Target, a bacterial protein containing an AMP-activated protein kinase glycogen-binding domain: MVHVDPTGKATFRFRHATKGPVFLVGDFCHWHIDHLPMRKVSDSEWVLMMRLPPGTFEFRYFADGTWCTDYASFGVTRNRFGDYNSVLRVPKVRPAIAEPERVHLPQATRLAASA

Starting design, a 70-residue minibinder: PLRVRVDGEDYELVPEDPAQYDAEYFDRIVSVVAFLDEAEGRGTFLLSVVDRNGEEFPVLYYAYYRRLRQ

Modelled complex:
Amino acid sequence: MVHVDPTGKATFRFRHATKGPVFLVGDFCHWHIDHLPMRKVSDSEWVLMMRLPPGTFEFRYFADGTWCTDYASFGVTRNRFGDYNSVLRVPKVRPAIAEPERVHLPQATRLAASA
Amino acid sequence: PLRVRVDGEDYELVPEDPAQYDAEYFDRIVSVVAFLDEAEGRGTFLLSVVDRNGEEFPVLYYAYYRRLRQ
């Protein structure tokens, strides 16, 4: 399940009991499994919040060695393997976004290879 | 432009569409995962940010990049 607000805040909820960690996988991370771990909030619920620009995104959940599709929110599209990817649509909202001044400290991290 | 450090290298990022991003999303960038298209000089940047309340979350950031000399 996914909900998105007018500011582009997308909240993903995976409501299944799992033995191990749950990952959000999709266009967001170029379909690399390990970059978007979800947070366990109960024995049967996992949550991830992220900020997304306007657009259409395809995704699935990966849990216990299994790919899981959300059929409820924005529908699905057929992928090249004959399965279905979940769809999220983030609409463009009308705040004027000024050019920000950036004084943020750079942070070291691992450069992921392009898929 | 946004400056980030990835594996000891500094990059300047120019968002592909600056209207898509709100500076108030985050107070500080704490980490970056980058998916680069070197032929196009652009990438997808999965930023881990902290807001003013101390909450950490990912932000998906599409940008052109340029490596900076140190």
């Amino acid at each position: 399940m996914v909900h998105v607000d007018p500011t582009g805040k997308a909240t993903f909820r995976f409501r299944h009991a799992t033995k191990g960690p749950v990952f959000l996988v999709g266009d967001f991370c170029h379909w690399h499994i390990d970059h978007l771990p979800m947070r366990k909030v109960s024995d049967s619920e996992w949550v991830l919040m992220m900020r997304l620009p306007p657009g259409t995104f395809e995704f699935r959940y990966f849990a216990d060695g299994t790919w899981c599709t959300d059929y409820a929110s924005f529908g699905v599209t057929r992928n090249r393997f004959g399965d279905y990817n979940s769809v999220l649509r983030v609409p463009k909202v009308r705040p004027a976004i000024a050019e920000p001044e950036r004084v943020h400290l750079p942070q070291a991290t691992r450069l992921a290879a392009s898929a | 432009p946004l400056r980030v450090r990835v594996d000891g290298e500094d990059y300047e990022l120019v968002p592909e569409d600056p209207a898509q991003y709100d500076a108030e999303y985050f107070d500080r960038i704490v980490s970056v995962v980058a998916f680069l298209d070197e032929a196009e000089g652009r990438g997808t940047f999965l930023l881990s940010v902290v807001d003013r309340n101390g909450e950490e979350f990912p932000v998906l950031y599409y940008a052109y990049y340029r490596r900076l000399r140190q």

The site spanned the target's L48–L52 strand, the adjoining P53 and P54, and a loop region containing C29, H30, H32 and H35. The binder's fifth strand lay along the target strand, where binder P58 and L60 made backbone hydrogen bonds with target R51. Binder L60 sat against target F28, L52, P53 and F57, while binder F35, on the third strand, faced the histidine-rich loop. All structures and effects described here were computed, and none was confirmed by experiment.

Step 1, F26Y+A34E+F35W+L60F, was predicted to leave binding about the same. Binder Y26 gained a hydrogen bond to target R51, F60 kept the leucine's partners, and W35 stayed on the loop but lost target H32. The pose shifted, separating binder Y25 from target R51 and binder Q20 from target P54. Gains and losses may have cancelled, and the starting design remained the baseline.

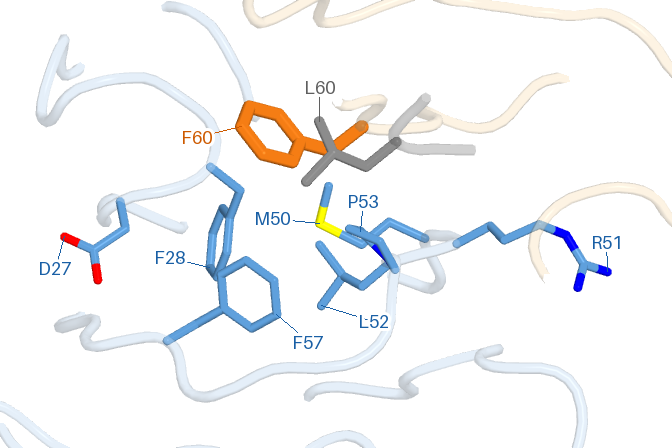
L60F near target F28, L52, P53 and F57, with the old side chain gray, the new one orange and target residues blue. In every panel, a dashed line is a polar contact in that particular model; some don't hold up in repeat predictions, and the text doesn't count them.

Step 2, D7Y, made no appreciable difference to predicted binding. The loop aspartate had rested against R110 in the target's tail, whereas the tyrosine only grazed L111–A113. That tail contact appeared dispensable.

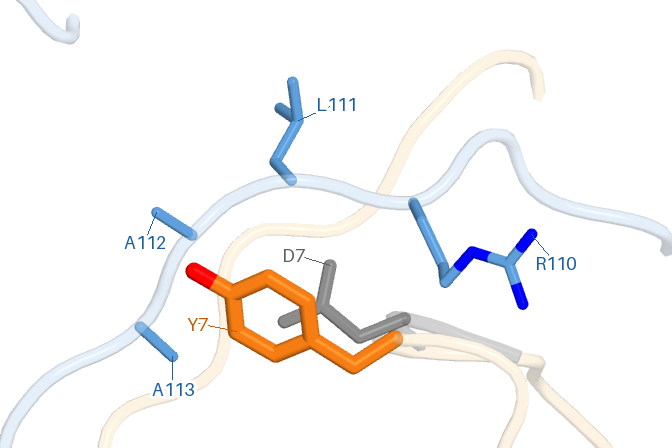
D7Y near target R110–A113, with the old binder laid onto the new pose.

In step 3, A19G+A34F+L36I+Y62M was predicted to impair binding. Binder M62 still met target P53, as the tyrosine had, and the other edited positions had little or no target contact. Binder F35 lost target H35 as the pose moved. A flat ring may suit the proline better than a flexible methionine, but no edit could be blamed individually.

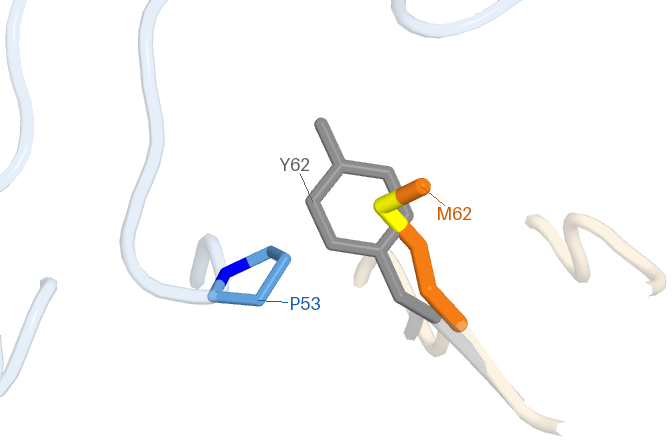
Y62M beside target P53, with the old binder laid onto the new pose.

With F35H in step 4, predicted binding held level. The smaller, more polar ring gave up packing against target C29, H32 and H35, but hydrogen-bonded to target H30 and touched A108. Binder T44 lost its own bond to H30. The new polar contact plausibly made up for some of what was lost.

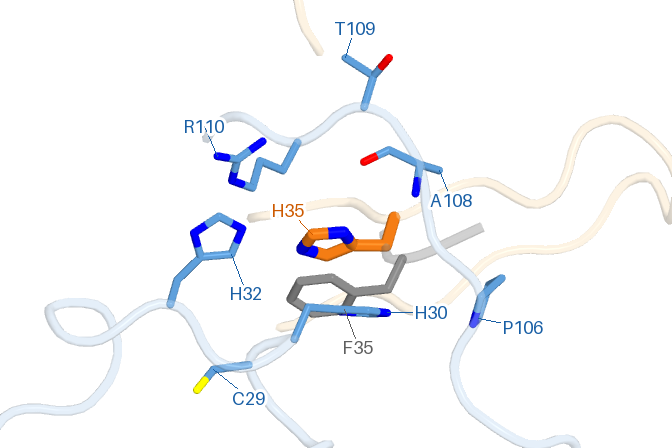
F35H near target C29, H30, H32 and A108.

R5K, in step 5, was also neutral for predicted binding. The first-strand arginine had only brushed target Q107, and the lysine found no lasting partner, consistent with a position outside the main interface.

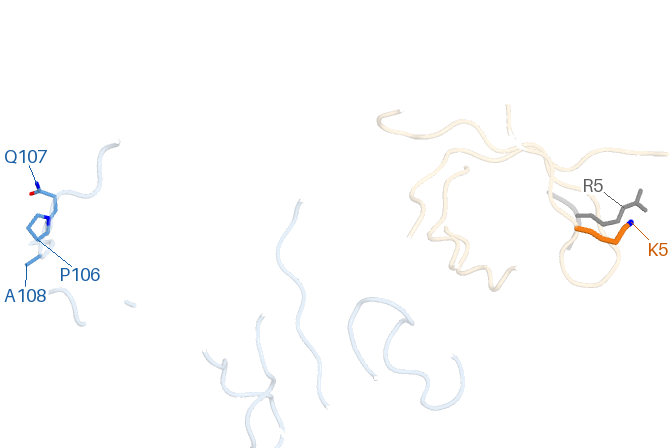
R5K near target P106, Q107 and A108.

Step 6 combined P18D+F35D+V59L+Y62T and was predicted to impair binding. Binder D35 retained only target H30 from the phenylalanine's contacts, and T62 hardly reached target P53. Binder L59 still lay against target R51, while D18 had no steady partner. Replacing two aromatic rings with short polar groups probably cost buried surface, though their shares could not be separated.

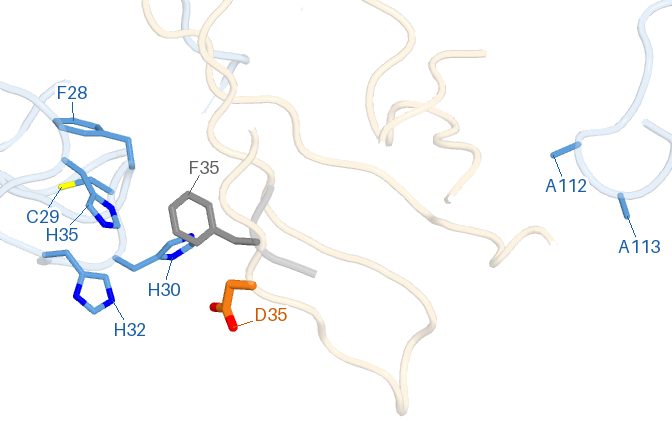
F35D near target C29, H30, H32 and H35.

For P1Y, step 7, the prediction was impaired binding. The terminal proline had grazed target R102, and the tyrosine made no steady contact. In the shifted pose, binder F35 lost target H35 and binder T44 lost its bond to target H30. Both losses had also occurred harmlessly in step 2, so the contacts did not explain the result.

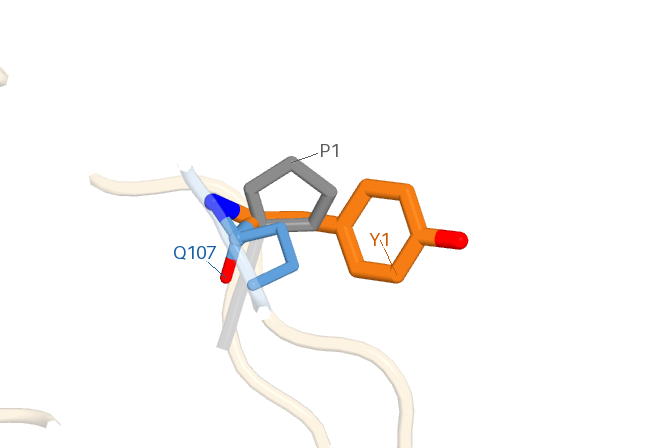
P1Y near target Q107, with the old binder laid onto the new pose.

Step 8 tested L60F alone, and it was predicted to impair binding severely. The ring kept the leucine's contacts with target F28, L52, P53 and F57, along with the backbone bond. Binder D22 gained a salt bridge to target R51, but binder Q20 and F35 lost target P54 and H35, respectively. The bulkier side chain may have fitted this hydrophobic patch poorly, a cost that the accompanying edits in step 1 apparently offset.

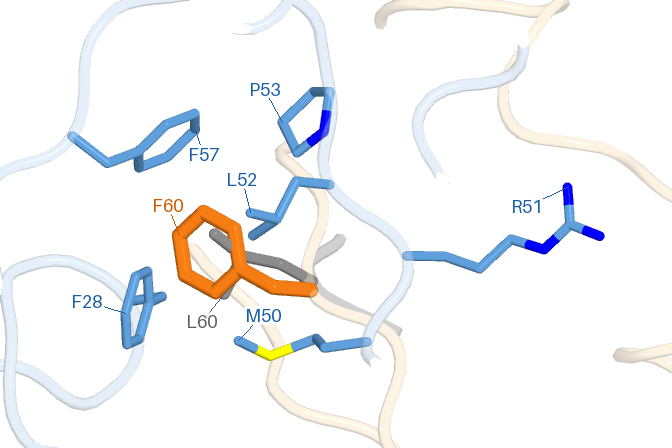
L60F near target F28, L52, P53 and F57.

F57R, in step 9, was predicted to impair binding sharply. Binder F57 had covered target M49 and R51 from the fifth strand, and with arginine there the binder could not be placed reliably. The likely reason was that the edit removed a hydrophobic face and brought a positive charge next to the target's own arginine.

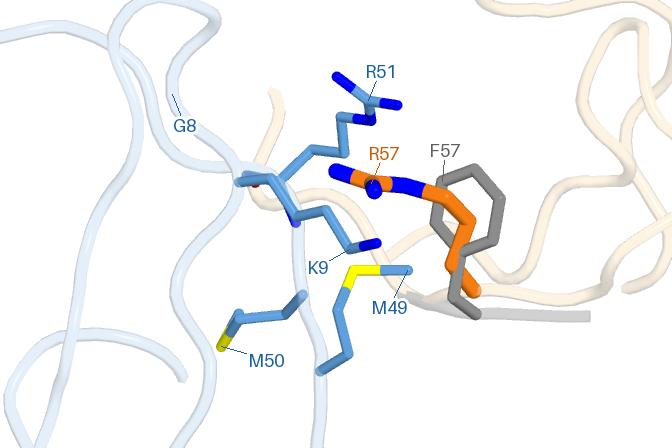
F57R near target M49, M50 and R51, with the variant laid onto the earlier design's pose.

Step 10, P18I+D22V+A23F+F35W, left predicted binding essentially unchanged. Binder W35 reached the same loop residues as the phenylalanine, while the other new side chains made little or no contact. Binder Y25 came away from target R51. As in step 1, the loop seemed to accommodate a larger ring without an evident benefit.

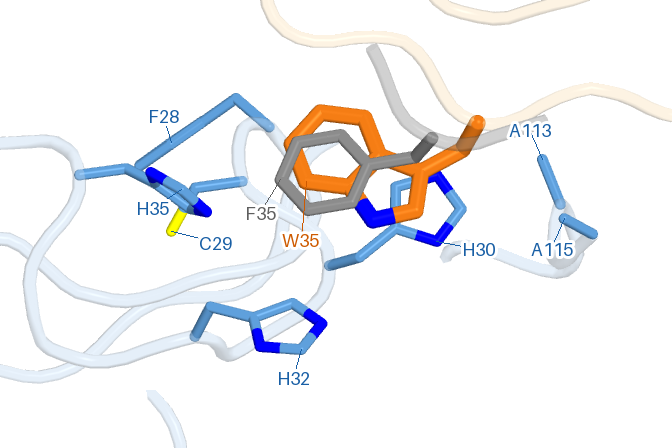
F35W near target C29, H30, H32 and H35.

In step 11, R3K had no clear effect on predicted binding. The first-strand arginine had lacked a steady partner, and the lysine merely skimmed target T109. The swap conserved charge at the edge of the complex.

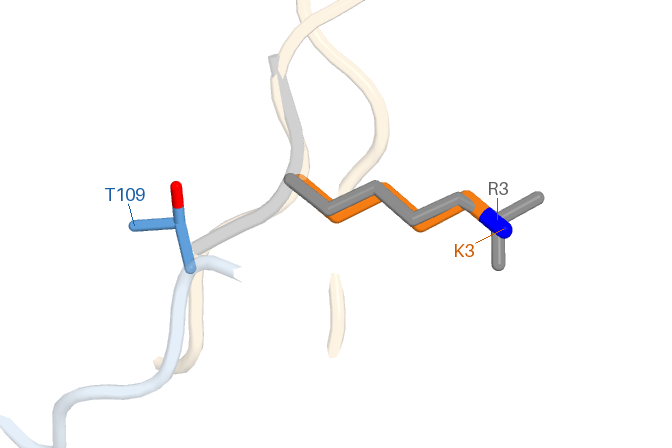
R3K near target T109, with the old binder laid onto the new pose.

Step 12, F35Y, was predicted to improve binding. The ring stayed against target C29, H30, H32 and H35, and the tyrosine added hydrogen bonds to the C29 backbone and to target H35. Binder V33 loosened from that histidine as the pose adjusted. Tyrosine probably suited this partly polar loop by supplying a hydroxyl without giving up aromatic packing. This design became the baseline.

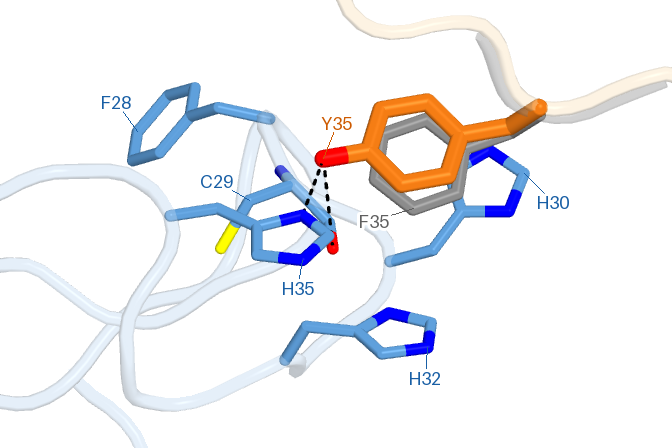
F35Y near target C29, H30, H32 and H35, with the old binder laid onto the new pose.

D10F+Q20Y+I29V+V32T followed in step 13 and was predicted to improve binding. Among these positions, only binder loop residue 20 touched the target, meeting P53 and P54 both before and after. Aromatic rings stack well on prolines, which made Y20 a plausible contributor, but it was never tested alone, and the other edits could have acted through the binder's fold. All four were carried into the new baseline.

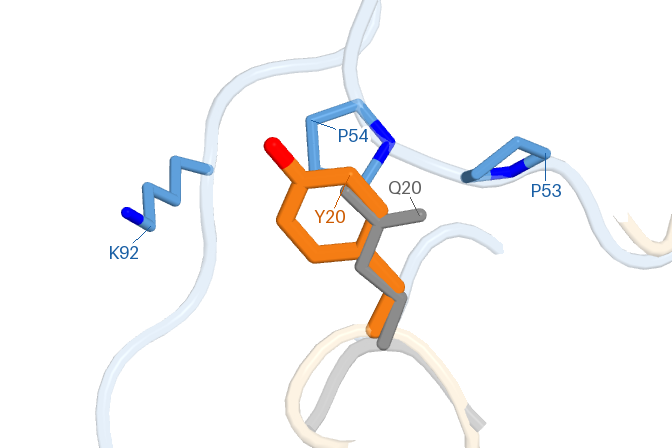
Q20Y near target P53, P54 and K92.

Step 14, D22E+P58M+V59A+Y62F, was predicted to impair binding. Binder M58 kept the proline's contacts with target L36, L48 and M50 and added a backbone hydrogen bond to target M49. Binder A59 was marginal to the interface, F62 stayed on target P53, and E22 had no steady partner. The pose shifted, but these contacts offered no clear cause for the decline.

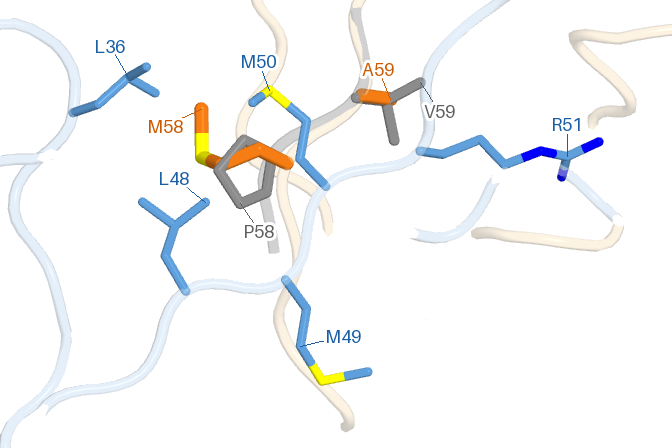
P58M and V59A near target L36 and L48–R51, with the old binder laid onto the new pose.

In step 15, Y20Q+Y25L+L46S+L60Q was predicted to impair binding greatly. No dependable pose emerged. In the baseline, binder Y20 had covered the target's proline pair, Y25 had met target R51, L46 had met target L36, and L60 had occupied the hydrophobic patch. Making both leucines polar probably removed important nonpolar packing, although the tyrosine losses could also have contributed.

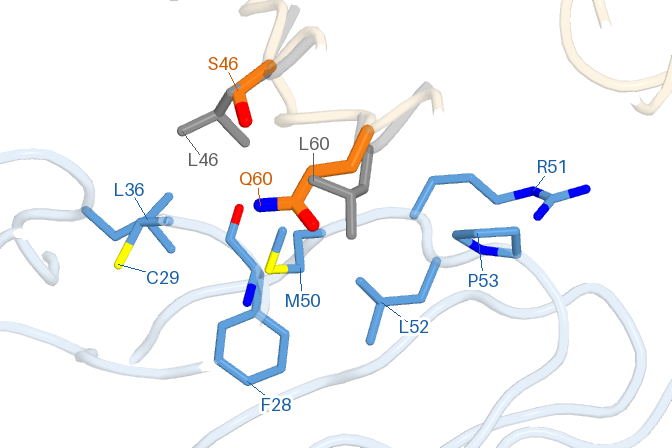
L60Q and L46S near target F28, L36, L52 and P53, with the variant laid onto the earlier design's pose.

Step 16 introduced Y20D+Y25H+V33Y+P58Y, and predicted binding stayed about where it was. Binder D20 still touched target P53 and P54, while H25 lost target R51. Binder Y33 settled against target H35, and Y58 kept the proline's partners while adding a backbone bond to target M49. Either the tyrosines at binder positions 20 and 25 were not essential, or the new contacts compensated for them. The baseline was kept.

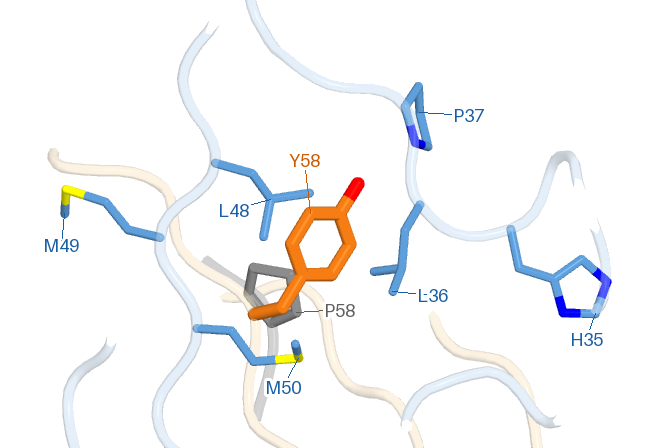
P58Y near target L36, L48, M49 and M50.

V59E, step 17, was predicted to impair binding. The valine had only brushed target R51, whereas the glutamate lay against it and formed a salt bridge, in a shifted pose. An exposed ion pair can be worth little, and valine favors strand structure more than glutamate does, so the edit may have unsettled the strand that paired with the target.

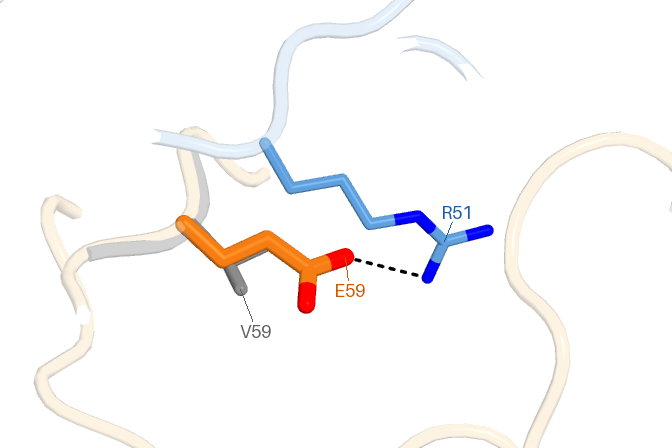
V59E beside target R51, with the old binder laid onto the new pose.

With Y35I in step 18, the prediction was strongly impaired binding. The isoleucine made no steady target contact, losing both the tyrosine's packing and its hydrogen bonds. The pose moved, and binder A34 and L36 met target H35 and C29 instead, evidently without making up the loss. Hydrophobicity alone seemed insufficient here without the reach and flat face of a ring.

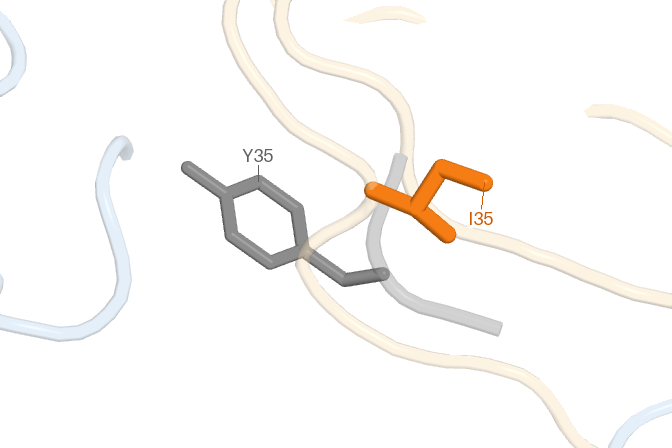
Y35I, with the old binder laid onto the new pose and no target residues drawn.

Step 19, L60V, was predicted to impair binding. The valine kept the backbone bond and its contacts with target F28, L52 and P53, but no longer reached target F57. Binder T44 regained its bond to target H30. Together with step 8, this suggested a patch sized for leucine, with valine too short and phenylalanine too bulky.

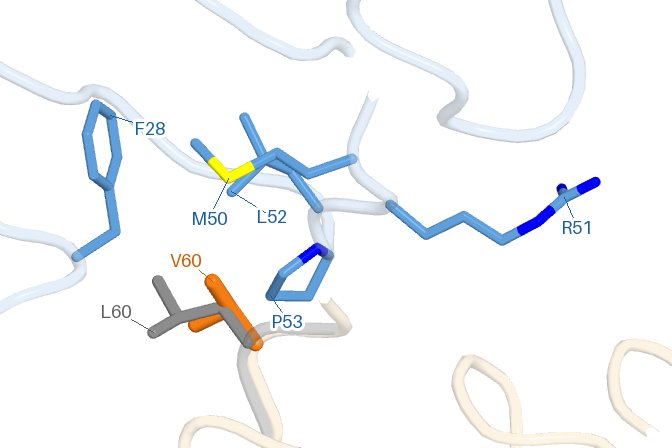
L60V near target F28, L52 and P53, with the old binder laid onto the new pose.

The best design was the baseline from step 13, carrying D10F+Q20Y+I29V+V32T+F35Y. It had a confidently modelled interface and was predicted to bind far better than the start.

Final design: PLRVRVDGEFYELVPEDPAYYDAEYFDRVVSTVAYLDEAEGRGTFLLSVVDRNGEEFPVLYYAYYRRLRQ

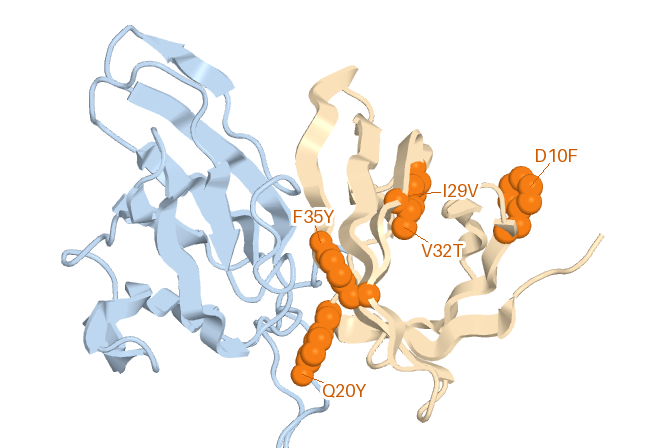
The final complex, with the target pale blue, the binder pale orange and the side chains that differ from the start shown as orange spheres.

The predictions favored a binder strand paired with the target backbone at R51 and supported by well-fitted hydrophobic side chains. That meant leucine at binder position 60 for the patch of target F28, L52, P53 and F57, and phenylalanine at binder position 57 over target M49 and R51. At the histidine-rich loop they favored an aromatic ring at binder position 35, preferably tyrosine, which both packed and hydrogen-bonded. Binder L46 and P58 against target L36, Y25 on target R51, and Y20, Y21 and Y62 around target P53 completed the interface, though none was tested alone.

The predictions argued against arginine at binder position 57, glutamate at 59, a larger or smaller side chain at 60 on its own, and isoleucine at 35. Combinations that replaced interface rings or leucines with polar groups were generally unfavorable unless other packing was added. Edits facing the target's tail brought no predicted gain, and an extra salt bridge or backbone bond did not guarantee one.